The target is an amidase from Bacteroidota, possibly a single domain of the enzyme.

Target sequence: MREQLIKQARSQLYVQEWPIKNNRGPGVKKYLNSVGLGEGYAWCMAFIYWCVQEVCNDYGVQNPLQKTGGVLAQWNGSKVLRVDKPEKGDVFIMDFGKGLGHAGIIVDVEGDVITTIEGNTNDEASREGYIVAEKKRKIKSINKGFIRVFNK

Starting minibinder: QLPSMAELRRELRALRREIEAGNIDPERFVDLVVQAMRALVEAKRRGSDPGAIRRLERAIEALKRAAEEHQ

In silico complex, binder last:
Amino acid sequence: MREQLIKQARSQLYVQEWPIKNNRGPGVKKYLNSVGLGEGYAWCMAFIYWCVQEVCNDYGVQNPLQKTGGVLAQWNGSKVLRVDKPEKGDVFIMDFGKGLGHAGIIVDVEGDVITTIEGNTNDEASREGYIVAEKKRKIKSINKGFIRVFNK
Amino acid sequence: QLPSMAELRRELRALRREIEAGNIDPERFVDLVVQAMRALVEAKRRGSDPGAIRRLERAIEALKRAAEEHQ
Repeated sequence: MREQLIKQARSQLYVQEWPIKNNRGPGVKKYLNSVGLGEGYAWCMAFIYWCVQEVCNDYGVQNPLQKTGGVLAQWNGSKVLRVDKPEKGDVFIMDFGKGLGHAGIIVDVEGDVITTIEGNTNDEASREGYIVAEKKRKIKSINKGFIRVFNK
Repeated sequence: QLPSMAELRRELRALRREIEAGNIDPERFVDLVVQAMRALVEAKRRGSDPGAIRRLERAIEALKRAAEEHQ
């Protein structure tokens, strides 16, 4: 199931907003709808929930994540899924303070670096998040923790 | 079966002109950008013609600018 989650996330690479920088658009709408939201909300956690839900639908199992678009709400609601060491298929959680957070799907771990696929993130030239993209991050930059969605 | 970089560049220019004329098709925009970005990444990975890569990059950027101006 972890490998399928990674494939699901990769299938969404470069999906982006319309209008740009607006939290709207056909792809973004489907992610937000999966957590019961309309367009116009930050969507990084909705993207993760949607990816996991698609895998769960294919396997005929319940989604282990909380049905929420809130990054910190997901962290707080998924205590039993928390792990100390990241692995492929895990979700990273970052806390930016003031109720703001960010999250993504880990698709590879190499030493102290994770490769991730993230919704509501930037391309190489933009600081504003409006696209599904692959990124590299140091494990030590992940200030909140990791969630293990599937054990296999 | 997959569109060439030249075909994608023509489609990107056509869509840009439609956006500039006020003809908005969000599904076509997202679908075409996804295809073009995938083709660009694959072309870079394979070491394809640098000129073709640059022209595709410019077409994608021009489309994104038009989309921002005509939201």

All structures and binding outcomes here are computed predictions, and none comes from an experiment.

## Mutant 1: F29Y/V34A

F29Y/V34A, both in the binder's second helix, is expected to enhance affinity. Tyr29 keeps the phenylalanine's contact with target Trp18 but loses Gln16, while Ala34 touches target Tyr14 as well as Val15. Binder Val30 now reaches target Val15, and binder Arg38 gains contact with target Leu13, including a hydrogen bond to its backbone. The smaller alanine may let the helix settle closer, though neither substitution is tested alone. This becomes the parent sequence.

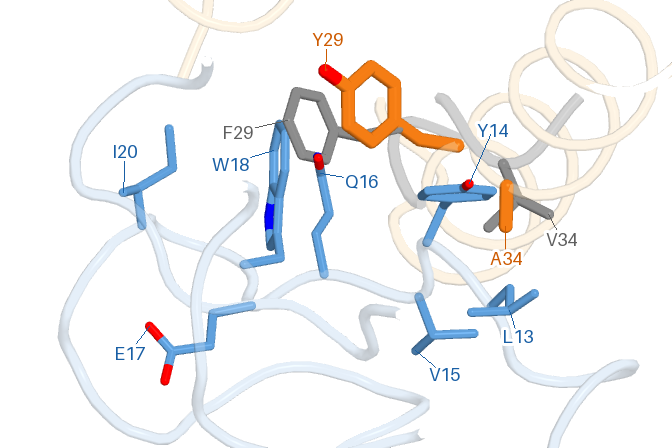
V34A and F29Y near target Tyr14, Val15, Gln16 and Trp18, with old side chains in gray, new ones in orange and target residues in blue. Throughout, dashed lines are the polar contacts of just the one model drawn; the description keeps to bonds found in a majority of the models.

## Mutant 2: R38I/V41M/A67Y

R38I/V41M/A67Y scores far below the parent sequence and yields no reliable binding mode. In the parent, Arg38 hydrogen bonds to the backbone of target Ser11 and Leu13, Val41 rests against target Tyr14, and Ala67 meets target Trp18. Isoleucine cannot make those hydrogen bonds, a plausible cause, but the larger side chains at 41 and 67 could also crowd the interface.

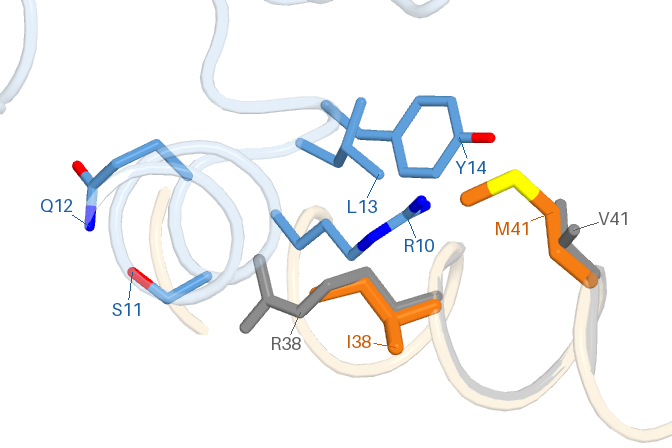
R38I and V41M laid onto the earlier design's pose, beside target residues Arg10 to Tyr14.

## Mutant 3: V33Y

V33Y is predicted to stabilize the complex. Val33, in helix 2, only grazes target Gln16, whereas tyrosine extends far enough to lie against it. The ring probably fills space that valine leaves open, outweighing the lost contact between binder Val30 and target Val15. Tyr33 is carried forward.

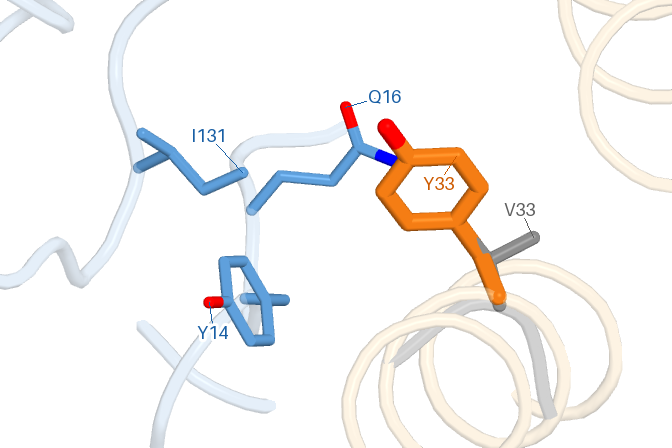
V33Y with target Tyr14, Gln16 and Ile131.

## Mutant 4: I24G/R38M

With I24G/R38M, predicted affinity is much lower, and the binder cannot be placed with confidence. Glycine removes the loop side chain that leans on target Trp18. Methionine retains much of arginine's length but lacks the group that donates hydrogen bonds to the target backbone. Either loss could be responsible.

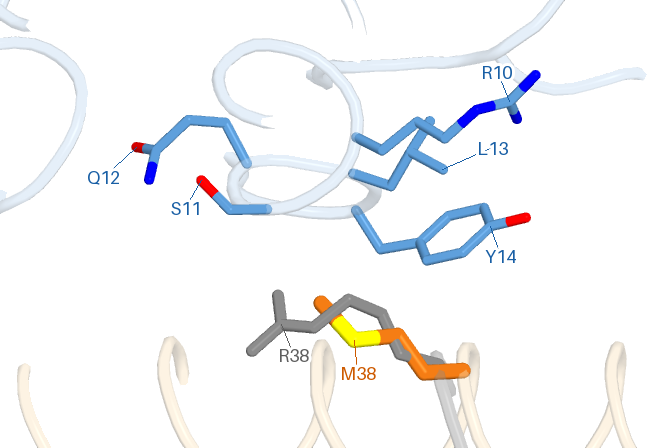
R38M beside target Ser11, Leu13 and Tyr14.

## Mutant 5: R45M/A66V/A67S

R45M/A66V/A67S is predicted to be beneficial. Binder positions 45 and 66 make no lasting contact with the target before or after, and in helix 3, Ser67 touches target Trp18 more lightly than alanine did. These contacts do not explain the gain. All three substitutions enter the parent sequence.

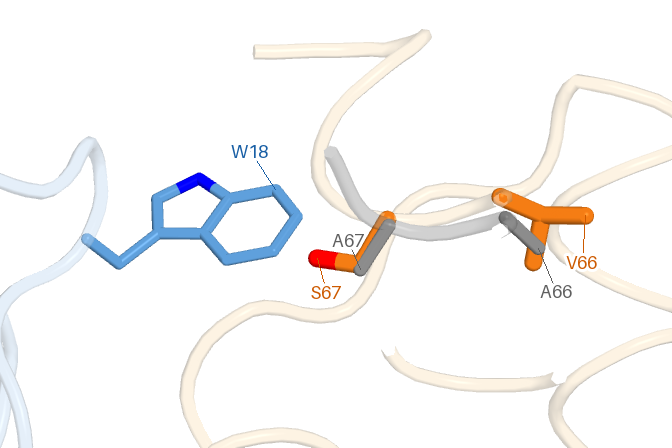
A67S and A66V with target Trp18.

## Mutant 6: Y33W

Y33W is expected to reduce affinity, so Tyr33 stays. Tryptophan lies against target Gln16 just as tyrosine does, and the contacts offer no clear reason for the drop. Since tyrosine also scores above valine here, the site may suit a single ring with a hydroxyl better than either a short side chain or a bulky indole.

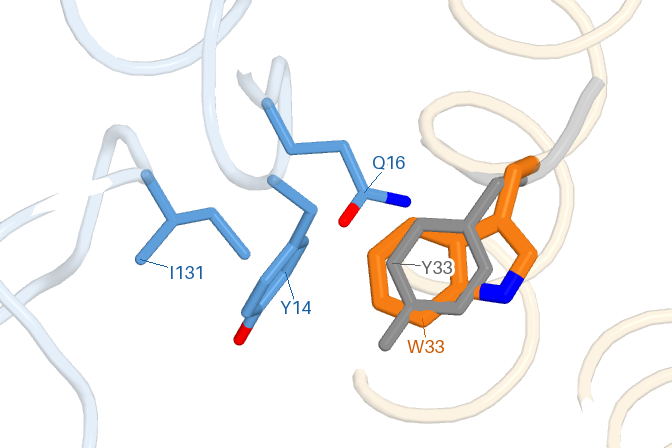
Y33W with target Tyr14, Gln16 and Ile131.

## Mutant 7: R38G/Q71H

R38G/Q71H is predicted to be strongly deleterious, with no dependable docked structure. Glycine gives up everything Arg38 does at target Ser11, Leu13 and Tyr14, and it also tends to weaken helices. Histidine replaces the binder's terminal Gln71, which touches target Trp18 and Pro19 and hydrogen bonds to the backbone of Ile20. Polar anchors at opposite ends of the site change together, so their effects cannot be separated.

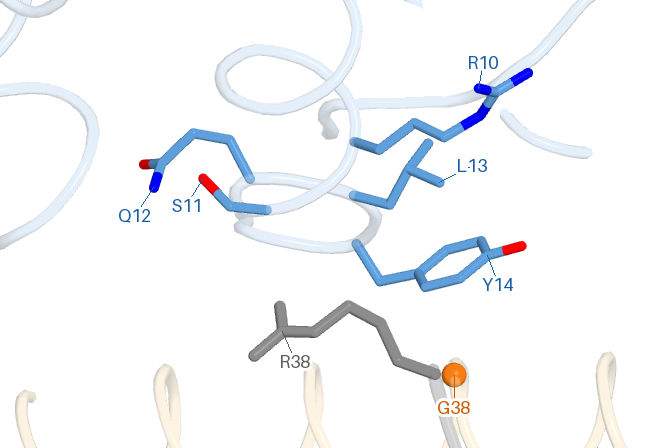
R38G beside target Ser11, Leu13 and Tyr14.

## Mutant 8: I24L/Y29F/S67P

I24L/Y29F/S67P scores well below the parent sequence, by a large margin. Leu24 and Phe29 both maintain contact with target Trp18. Pro67 loses serine's light touch on that ring, and binder Gln71 no longer hydrogen bonds to target Ile20. Proline may distort the end of helix 3 and displace the terminus, although the other substitutions could contribute.

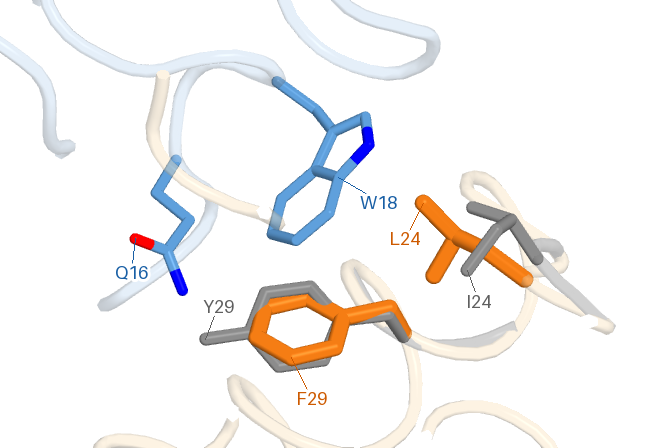
Y29F and I24L with target Gln16 and Trp18.

## Mutant 9: Q71E

Predicted affinity is lower for Q71E. Glutamate still reaches target Trp18 but loses both the contact with Pro19 and the hydrogen bond to the Ile20 backbone. The two side chains are nearly the same shape, so the likely difference is chemical: glutamine's amide can donate a hydrogen bond, while glutamate's charged carboxylate cannot. The parent sequence keeps Gln71.

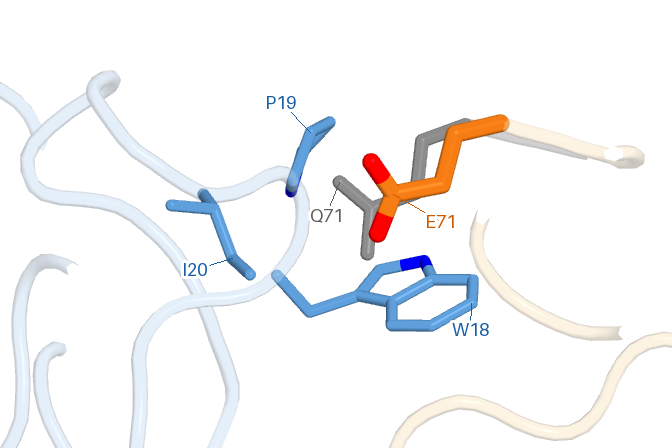
Q71E with target Trp18, Pro19 and Ile20.

## Mutant 10: P26Y/E27S/S67I

P26Y/E27S/S67I is predicted to destabilize the complex severely, leaving its geometry uncertain. In the parent, binder Pro26 sits at the start of helix 2 against target Trp18 and the target's own Pro26, which binder Glu27 also touches. Tyrosine at 26 and isoleucine at 67 both add bulk near Trp18 and may not fit there, while serine shortens the reach of position 27.

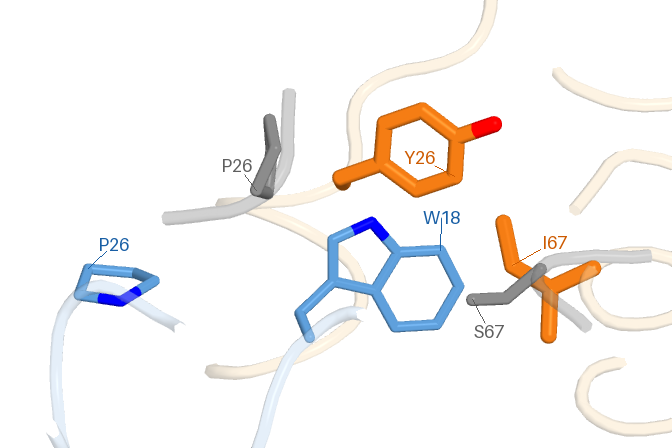
P26Y and S67I with target Trp18 and Pro26.

## Mutant 11: P26R/Q71L

P26R/Q71L is expected to reduce affinity sharply. Arg26 preserves the contacts with target Trp18 and Pro26 and even adds a hydrogen bond to the Trp18 backbone. Leu71 keeps only Trp18, losing Pro19 and the bond to Ile20. The new hydrogen bond apparently cannot offset some combination of the lost terminal anchor and the lost rigidity of proline.

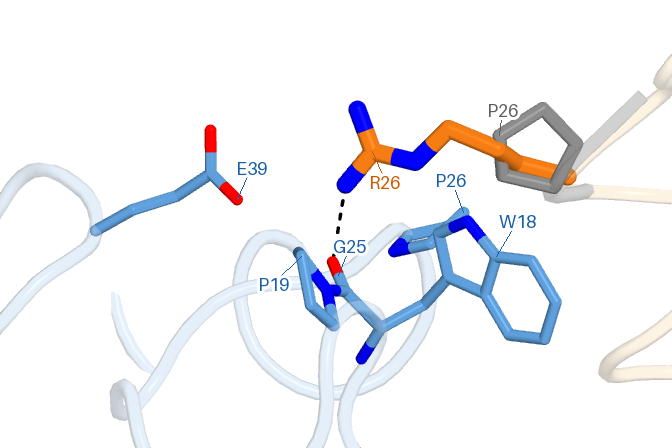
P26R with target Trp18, Pro19, Gly25, Pro26 and Glu39.

## Mutant 12: P26D/V41A/Q71D

For P26D/V41A/Q71D, predicted affinity falls far below that of the parent sequence. Asp26 hydrogen bonds to target Trp18 but lets go of target Pro26. Ala41 hardly reaches target Tyr14, and Asp71 retains only a faint contact with Trp18. Binder Val30 picks up Trp18 as binder Ile24 loses it. Shorter side chains at 41 and 71 seem to loosen both ends of the interface, and again an added hydrogen bond does not rescue the mutant.

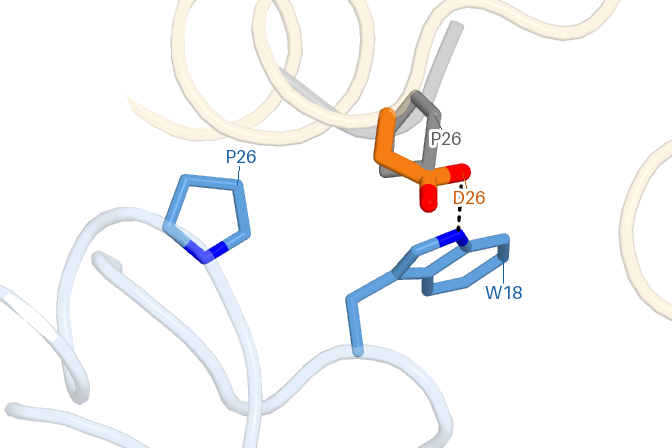
P26D with target Trp18 and Pro26.

## Mutant 13: E27D/V30A

E27D/V30A scores far below the parent sequence, and no convincing complex emerges. Binder Glu27 and Val30, about a helical turn apart, both rest against target Pro26. These substitutions look conservative, but each trims a side chain, and together they may leave that proline ring uncovered. Aspartate is also less favorable than glutamate within a helix.

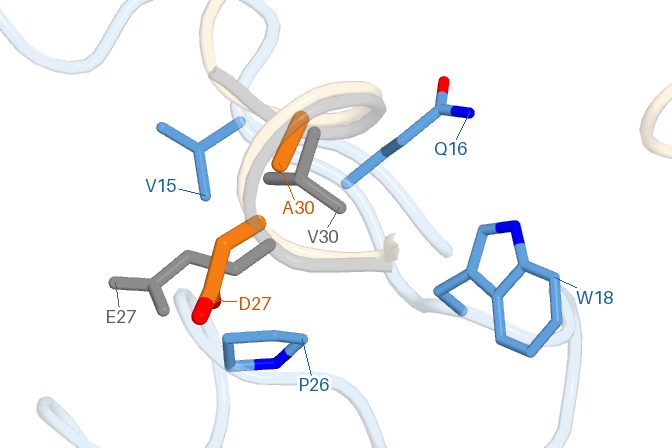
V30A and E27D with target Val15, Gln16, Trp18 and Pro26.

## Mutant 14: I24L/E27S/Q71E

I24L/E27S/Q71E is predicted to be deleterious. Leu24 still meets target Trp18, and Ser27 still meets target Pro26. Glu71 touches only target Pro19, losing Trp18 and the Ile20 hydrogen bond. Q71E alone already lowers predicted affinity, so it may account for much of this result. The drop is smaller than in mutants 8 and 10, suggesting that I24L and E27S are not the main problems there.

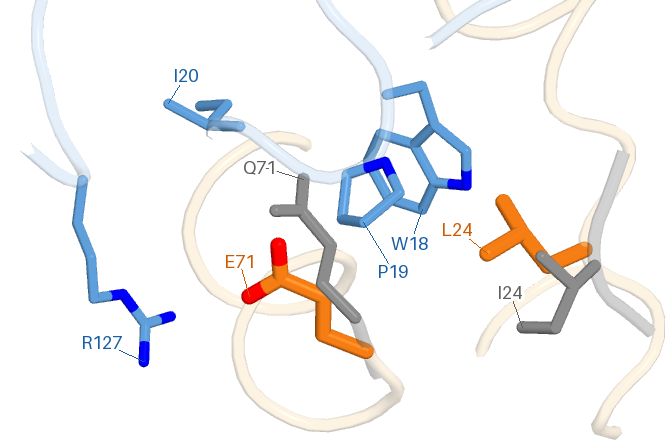
Q71E and I24L with target Trp18, Pro19, Ile20 and Arg127.

## Mutant 15: Y33G/A34L

Y33G/A34L is expected to reduce affinity greatly, and the binder finds no well-defined position. Glycine removes the ring that covers target Gln16 and makes helix 2 more flexible. Leucine puts a large side chain where Ala34 fits against target Tyr14 and Val15. A gap beside a clash would explain the outcome, though either might suffice.

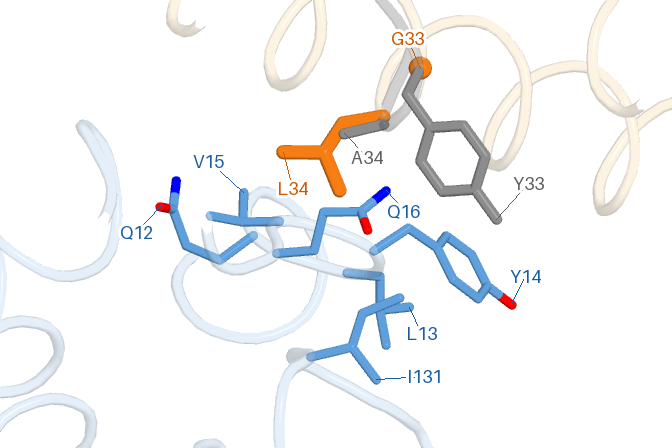
A34L and Y33G laid onto the earlier design's pose, near target Tyr14, Val15 and Gln16.

## Mutant 16: Y29L/R38H/E68Y

Y29L/R38H/E68Y scores below the parent sequence. Leu29 stays on target Trp18, and Tyr68 makes fuller contact with target Ile20 than glutamate does. His38 keeps the hydrogen bond to the target's Leu13 backbone and the contact with Tyr14, but loses the bond to Ser11. Binder Ala34 also parts from target Val15, and binder Val41 from target Tyr14. Histidine's partial imitation of arginine may be why this mutant fares better than those with isoleucine, methionine or glycine at 38.

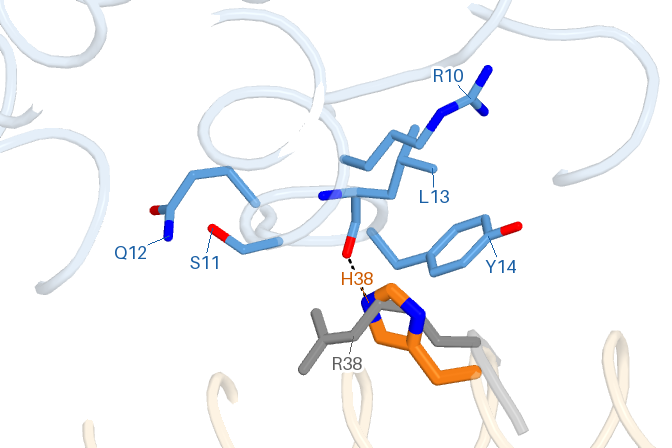
R38H beside target Ser11, Leu13 and Tyr14.

## Mutant 17: D31N/K64R/H70N

Predicted affinity is higher with D31N/K64R/H70N. Binder positions 31 and 64 have no persistent target contact in either the parent or the mutant, and Asn70 only brushes target Trp18, as histidine does. Direct contacts therefore leave the gain unexplained, though removing a negative charge at 31 could have a longer-range effect. All three substitutions are kept.

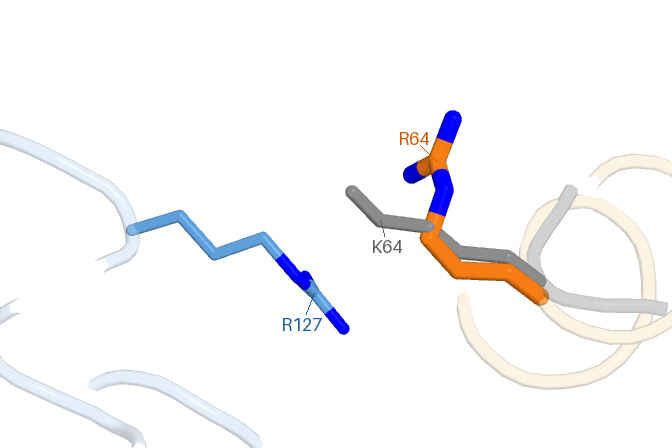
K64R with target Arg127.

## What the target wants

Mutant 17 is the best design overall and scores far above the starting minibinder. It carries F29Y/D31N/V33Y/V34A/R45M/K64R/A66V/A67S/H70N.

Final sequence: QLPSMAELRRELRALRREIEAGNIDPERYVNLYAQAMRALVEAKMRGSDPGAIRRLERAIEALRRVSEENQ

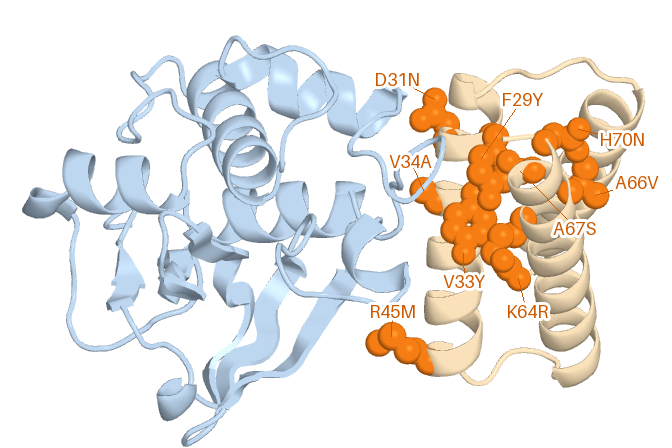
The whole final complex, with the target in pale blue, the binder in pale orange and side chains that differ from the start as orange spheres.

The final interface is predicted with confidence and centers on the target's loop from Leu13 to Ile20. The predictions favor a hydrogen bond donor at each end: binder Arg38 for the backbone of Ser11 and Leu13, and binder Gln71 for the backbone of Ile20. Every mutant that replaces either scores lower, although only position 71 is tested alone.

Between these anchors, the predictions favor close-fitting side chains. Binder Ile24, Pro26 and Tyr29 surround target Trp18, and in the final model Ser67 hydrogen bonds to it. Target Gln16 is covered by binder Tyr33, preferred over valine and tryptophan, and gains a hydrogen bond from Tyr29. Target Tyr14 lies against a small Ala34 and the hydrophobic Met37 and Val41, while binder Pro26, Glu27 and Val30 cover target Pro26.

The predictions disfavor acidic residues at 71 and side chains that cannot donate hydrogen bonds at 38. With less certainty, because these substitutions come in combinations, they also argue against replacing binder Pro26, trimming 27 and 30 together, adding bulk at 34 or 67, and putting glycine or proline inside the contacting helices. An extra hydrogen bond is not expected to compensate for disturbing the existing anchors.